Changing a minibinder against bacterial D,D-heptose 1,7-bisphosphate phosphatase

Target phosphatase: MNPQPAIFLDRDGTLIEDRGHLRSTAEVAFFPATVPALRRLQPHFRLFIVTNQPGVSLGEVTMADVQRVNDHVVARLRAAGVEIVAVYCCPHQRSEGCACIKPKPFFMEQAVREHGVDLGHSFTVGDHPHDVHLACNAGATGIFVLTGHGMKHRDELGADDVVAKDIEEAADIILRLRSERSHATAH

Starting binder: MSEEARALFREILRQLREARERDEDEASFEFGGVRYELSRSGDFVSVYYEDPGHFVYFPIPTLERAVR

This is the structural model for those sequences.
């Protein structure tokens, strides 16, 4: 099978409201635009979630808590016709110096090995500069969203970084870029 | 998908079937010199990979399709 383009989505602040270290499904609140945006994207992209969960290392949540929340998010998306291929989760604090925490490209490289992803035509979407740097480090295109913590970190981005108001505008930008790249290839 | 990844996904599915035969939702195994820990919840599995320690959550049908 030929490599397929993908979108690597941050969970908290991008797909669902950021409420700290989530431990129960009752705390999960999807943004209204999440499902419609992902439904527009999935005909053209494999969808992955990449999430840093330092609450595990901090002792704020258990692995079972993280699994419960992730299972719920993926199940809710599947019920709405959105398929997530896999959820990659880093349980470390940044101070631990692990190999997998965003913006290290480890999970995107793992997705290449495990699922045959075309990183050059792939995107990341997230509310933290680490999500944009993740894409740069993996040879993909990063989309920064202003939901969640995005407004707080906006000043950390450079002039050439792609900024979207939310996941809906991120989808608009991604689809436009896909169309432009397709027309350029045809010429 | 690499052949190593396909073989790992087949092993994960085998371990899940054997755990279910034991009426269990968890398994630990070694594959290619690396230790893995599985935790099943309904149609999902959490797979712990060592070094670096991280977790990948899969819908089980997604794994089944990947190894065909």

All structures and effects on binding described here are computed, not measured.

1. What does S41A+F55L, in the binder's strands 2 and 4, do to binding? Prediction: the variant scores below the starting design, which remains the parent. L55 keeps the backbone hydrogen bond to target C89 but loses the ring's contacts with target M63 and P91. Position 41 only grazes the target either way, and neither change is tested alone.

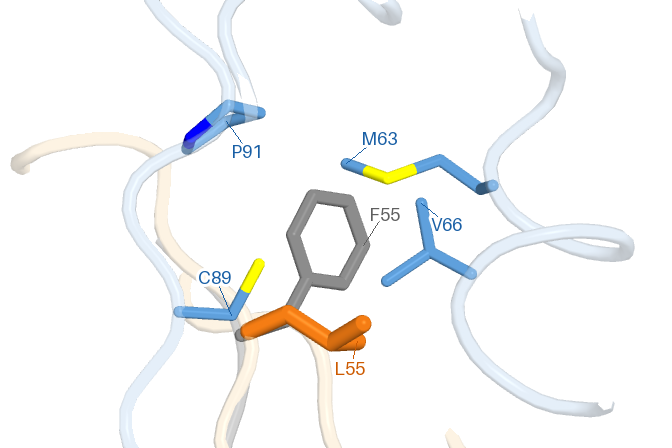
F55L near target M63, V66, C89 and P91, with the old side chain gray, the new one orange and target residues blue. Here and below, any dashes link polar atoms that lie close in one sampled model; the text goes by what most predictions agree on, which may be fewer bonds.

2. How does V34R+H54P+Y57L, in strands 2 and 4, fare? Prediction: binding is essentially unchanged. Binder position 34 makes no lasting contact. P54 loses the hydrogen bond to target Q110 but stays against target F106 and F107. L57 trades target V66, Q67 and C89 for D71 while keeping its backbone pairing with V87. The parent stays.

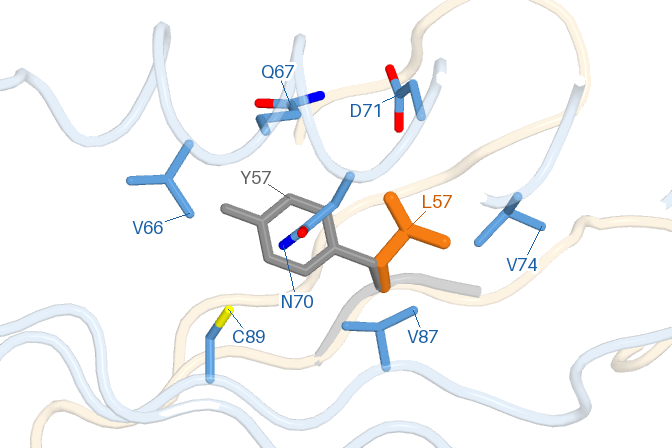
Y57L among target V66, Q67, N70, D71, V87 and C89.

3. What follows from S46N+H54Y, in strands 3 and 4? Prediction: the pair is neutral and is not kept. Both new residues do much the same work as the old: N46 lies against target Q67, while Y54 meets target F106 and F107 and hydrogen-bonds to Q110.

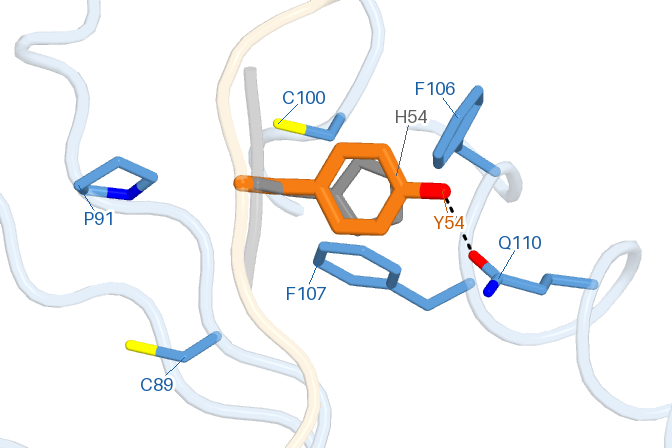
H54Y beside target F106, F107 and Q110.

4. Does F58Y, adding a hydroxyl on strand 4, matter? Prediction: it scores level with the parent and is set aside. The ring still rests on target A86 and now reaches target E114 with a hydrogen bond. Binder F44 and Y57 lose contact with target D71 and V66, respectively, which may offset that gain.

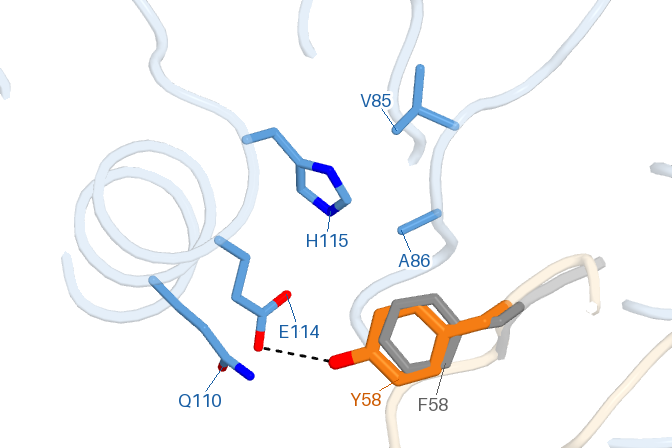
F58Y near target A86 and E114.

5. What is the effect of T62V, in helix 2? Prediction: the variant binds more tightly and becomes the parent. Replacing threonine's hydroxyl with a methyl preserves contact with target V85 and adds contact with target E83. A nonpolar side chain of the same size plausibly fits better beside V85.

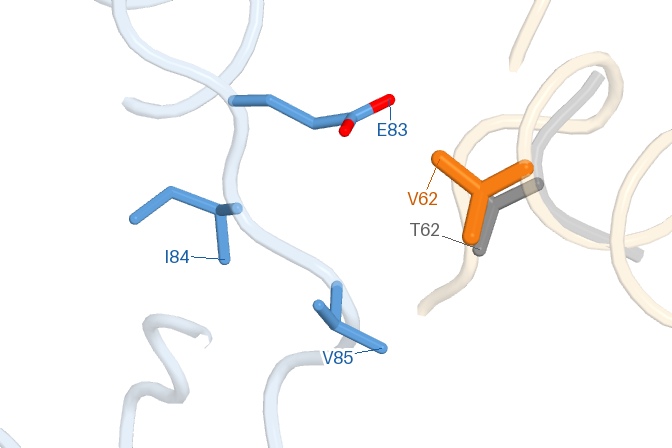
T62V beside target E83, I84 and V85.

6. How does R20A, in helix 1, compare? Prediction: binding is about the same, and the parent stays. Neither the long, charged arginine nor the small alanine makes a lasting contact with the target.

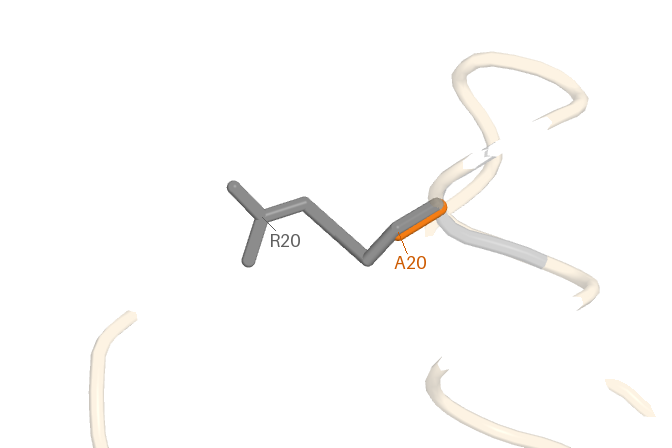
R20A, with no target residue close enough to draw.

7. What happens with R65H, in helix 2? Prediction: it destabilizes the complex and is dropped. Binder R65 forms a salt bridge with target E83, whereas histidine, shorter and mostly uncharged, holds no contact. Losing that charge pair is the likely cost.

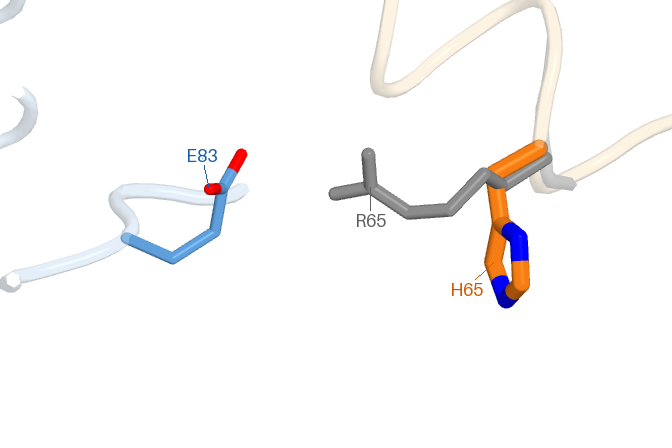
R65H near target E83.

8. What does M1T+S46Y do, at the N-terminus and in strand 3? Prediction: binding is greatly reduced, so the parent stays. T1 gives up methionine's contact with target E114. Y46 reaches target M63, but binder S39 loses its hydrogen bond to target Q67, and binder Y57 shifts its packing from target V66 and Q67 to D71 and V74. The large ring may crowd this region, though its effect cannot be separated from that of M1T.

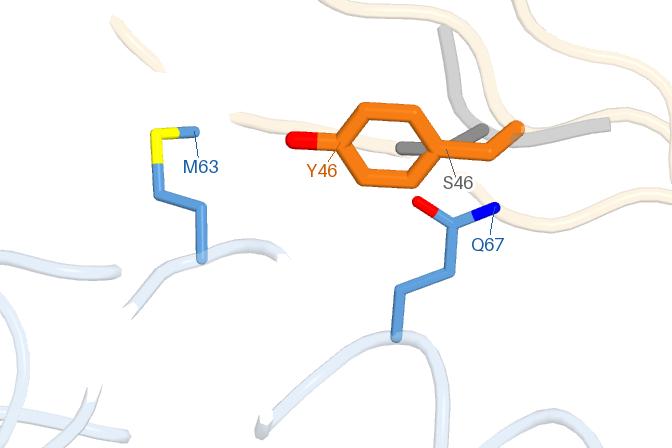
S46Y beside target M63 and Q67.

9. How does S41A+Y57L+F58Y, in strands 2 and 4, fare? Prediction: it scores above the parent and replaces it. L57 leaves target V66, Q67 and C89 for D71 and the nonpolar V74, retaining N70 and V87. Y58 adds a hydrogen bond to target E114, while A41 hardly meets the target. Each change appears earlier without a gain, so the benefit may depend on the combination or on the current parent.

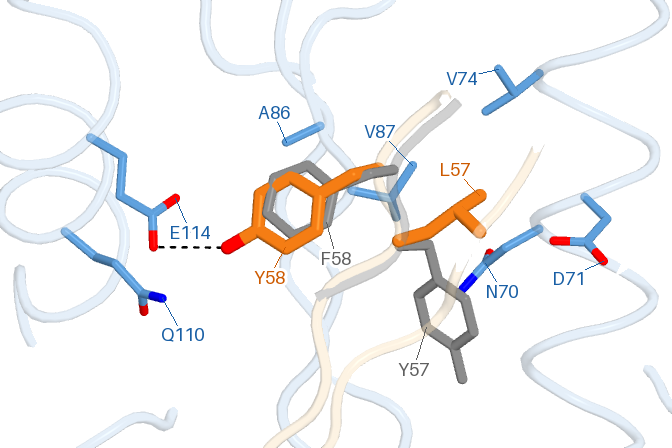
Y57L+F58Y among target N70, D71, V74, A86, V87 and E114.

10. What does H54Y do by itself on strand 4? Prediction: it is neutral, and H54 stays. Tyrosine preserves the contacts with target F106 and F107 and the hydrogen bond to Q110. It also lies against Q110, and binder P52 gains a backbone hydrogen bond to target H92, without evident benefit.

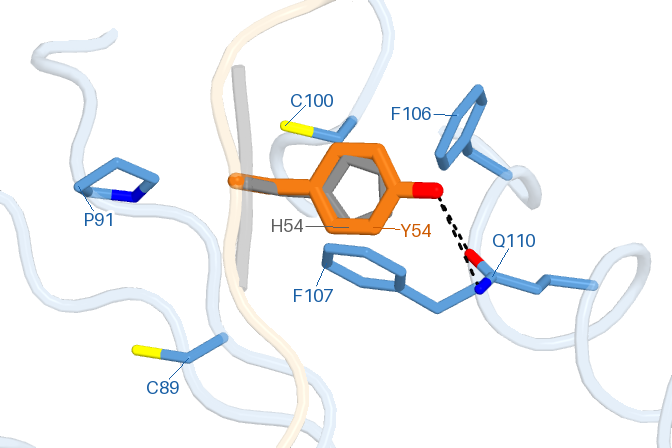
H54Y near target C100, F106, F107 and Q110.

11. What comes of A5I+V56A+L57Y, in helix 1 and strand 4? Prediction: the variant binds more weakly and is discarded. I5 adds contact with target R113, but binder S2 loses its backbone bond to that residue and binder F9 leaves target H115. A56 offers target Y88 a smaller side chain, and Y57 exchanges target D71 and V74 for Q67. Any of these could contribute.

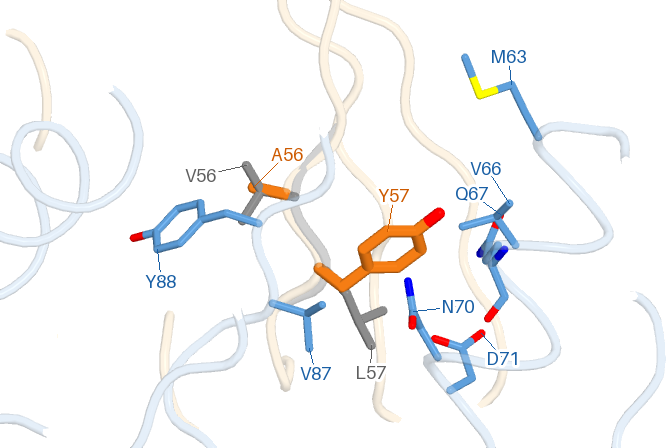
V56A+L57Y near target Q67, N70, D71, V87 and Y88.

12. Does Y49W+V62I, in strand 3 and helix 2, alter binding? Prediction: it is essentially unchanged, and the parent stays. W49 loses tyrosine's hydrogen bond to target E114, and I62 touches target E83 where the parent's valine touches V85. Binder L57 also leaves target V74. The contacts do not explain why these losses are tolerated.

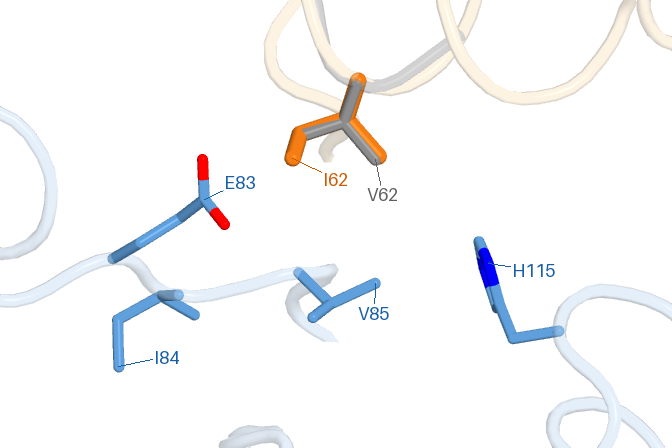
V62I beside target E83, I84 and V85.

13. How does A5V+F44Y, in helix 1 and strand 3, compare? Prediction: the pair is neutral and is not carried forward. V5 meets target E114 as alanine does. Y44 loses target D71 and R78 but still covers V74 and A75, perhaps the more important part of the ring's job.

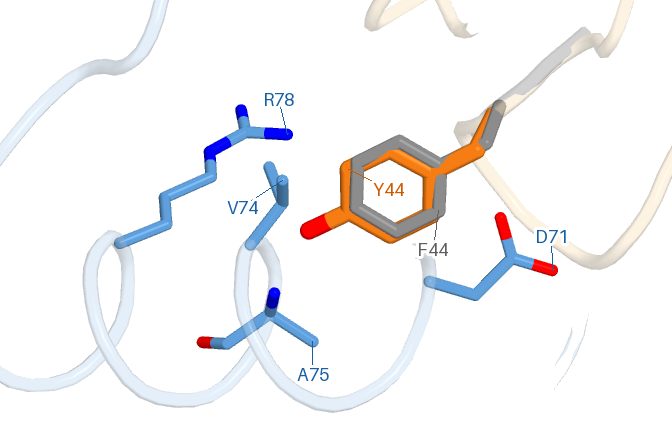
F44Y near target D71, V74, A75 and R78.

14. What follows from S2N+A5R+F9P, in the opening loop and helix 1? Prediction: the set is deleterious, so the parent stays. R5 stretches along target R113 to G116 and hydrogen-bonds to the R113 backbone. However, N2 loses serine's backbone bond to that residue, and P9 loses the ring's contacts with target E114 and H115. Proline may also distort the helix.

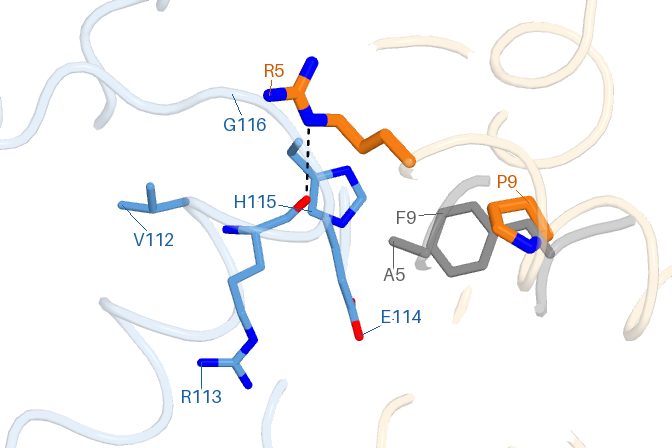
A5R+F9P beside target R113, E114, H115 and G116.

15. What is the effect of S46N+F55L, in strands 3 and 4? Prediction: it stabilizes the complex, and the variant becomes the parent. N46 stays against target Q67 but hydrogen-bonds to D71 instead. L55 loses target V66 while keeping M63, Q67 and C89, and binder Y49 gains a hydrogen bond to target Q110. Leucine loses M63 in variant 1, so its fit seems to depend on its neighbors. Neither change can take the credit alone.

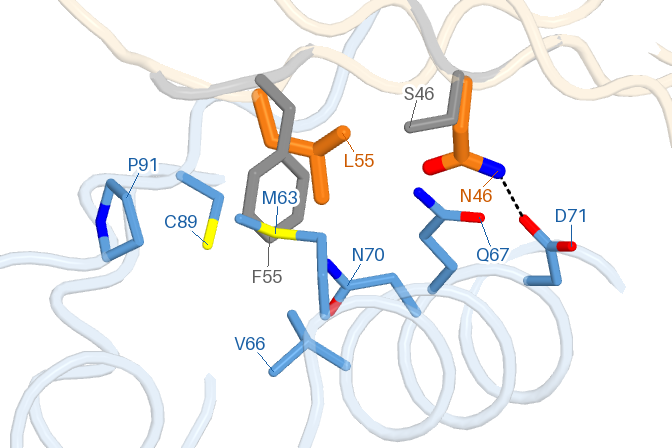
S46N+F55L among target M63, V66, Q67, D71 and C89.

16. What does Y48E, placing a charge on strand 3, do? Prediction: the variant scores about level with the parent and is not kept. The tyrosine rests on target M63, whereas glutamate only brushes M63 and Q67. That ring contact appears dispensable.

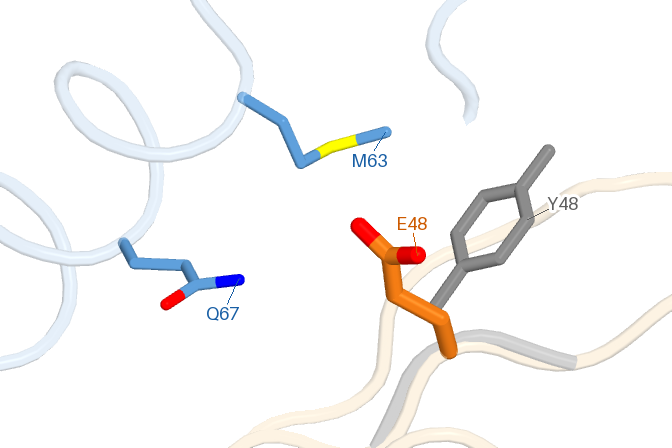
Y48E near target M63 and Q67.

17. How does D43E+Y48L, both in strand 3, fare? Prediction: binding is essentially unchanged, and the parent stays. E43 is one carbon longer than aspartate but preserves the salt bridge with target R78. L48 makes only glancing contact with target M63, again suggesting little need for a ring there.

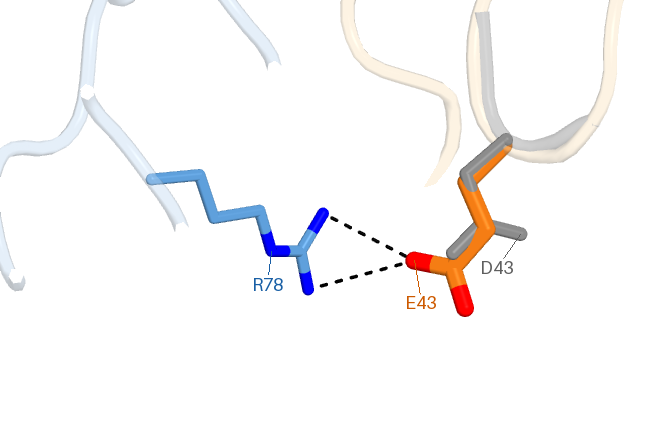
D43E beside target R78.

The best design overall is variant 15, which carries S41A+S46N+F55L+Y57L+F58Y+T62V and is predicted to bind far more tightly than the starting binder, with a confidently modelled interface.

Final binder: MSEEARALFREILRQLREARERDEDEASFEFGGVRYELSRAGDFVNVYYEDPGHLVLYPIPVLERAVR

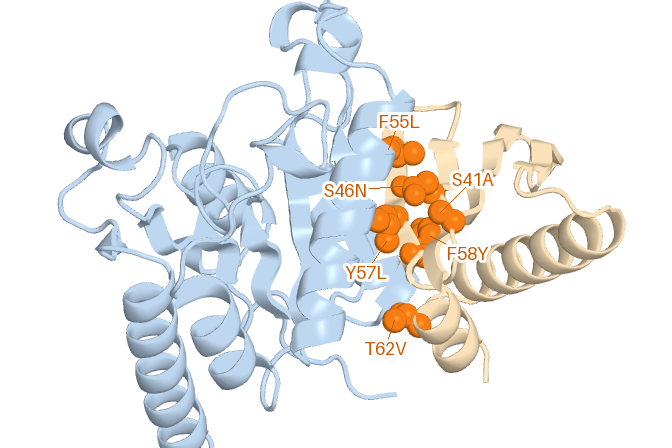
The final complex, with the target pale blue, the binder pale orange and side chains that differ from the start as orange spheres.

The predictions favor a binder whose strand 4 pairs with the target's strand, through backbone hydrogen bonds from binder positions 55 and 57 to target C89 and V87. The favored combination has leucine at both positions, Y58 bonding to target E114 and N46 bonding to target D71, although these gains appear only in groups of changes. At binder position 62, valine is preferred to threonine even on its own, though its contacts do not persist in the final model.

Around that strand, the predictions support keeping binder R65 opposite target E83. Either acidic residue serves at binder position 43, facing target R78. Phenylalanine or tyrosine suits position 44, over target V74 and A75, and histidine or tyrosine suits position 54, beside target F106 and F107, where proline is also tolerated in one combination. Binder positions 20, 34 and 48 appear permissive.

The clearest single change to avoid is R65H. Tyrosine at binder position 46, proline at 9, alanine at 56 and changes that loosen the binder's N-terminal contacts with target R113 to H115 also call for caution: each accompanies weaker predicted binding, though none is tested alone.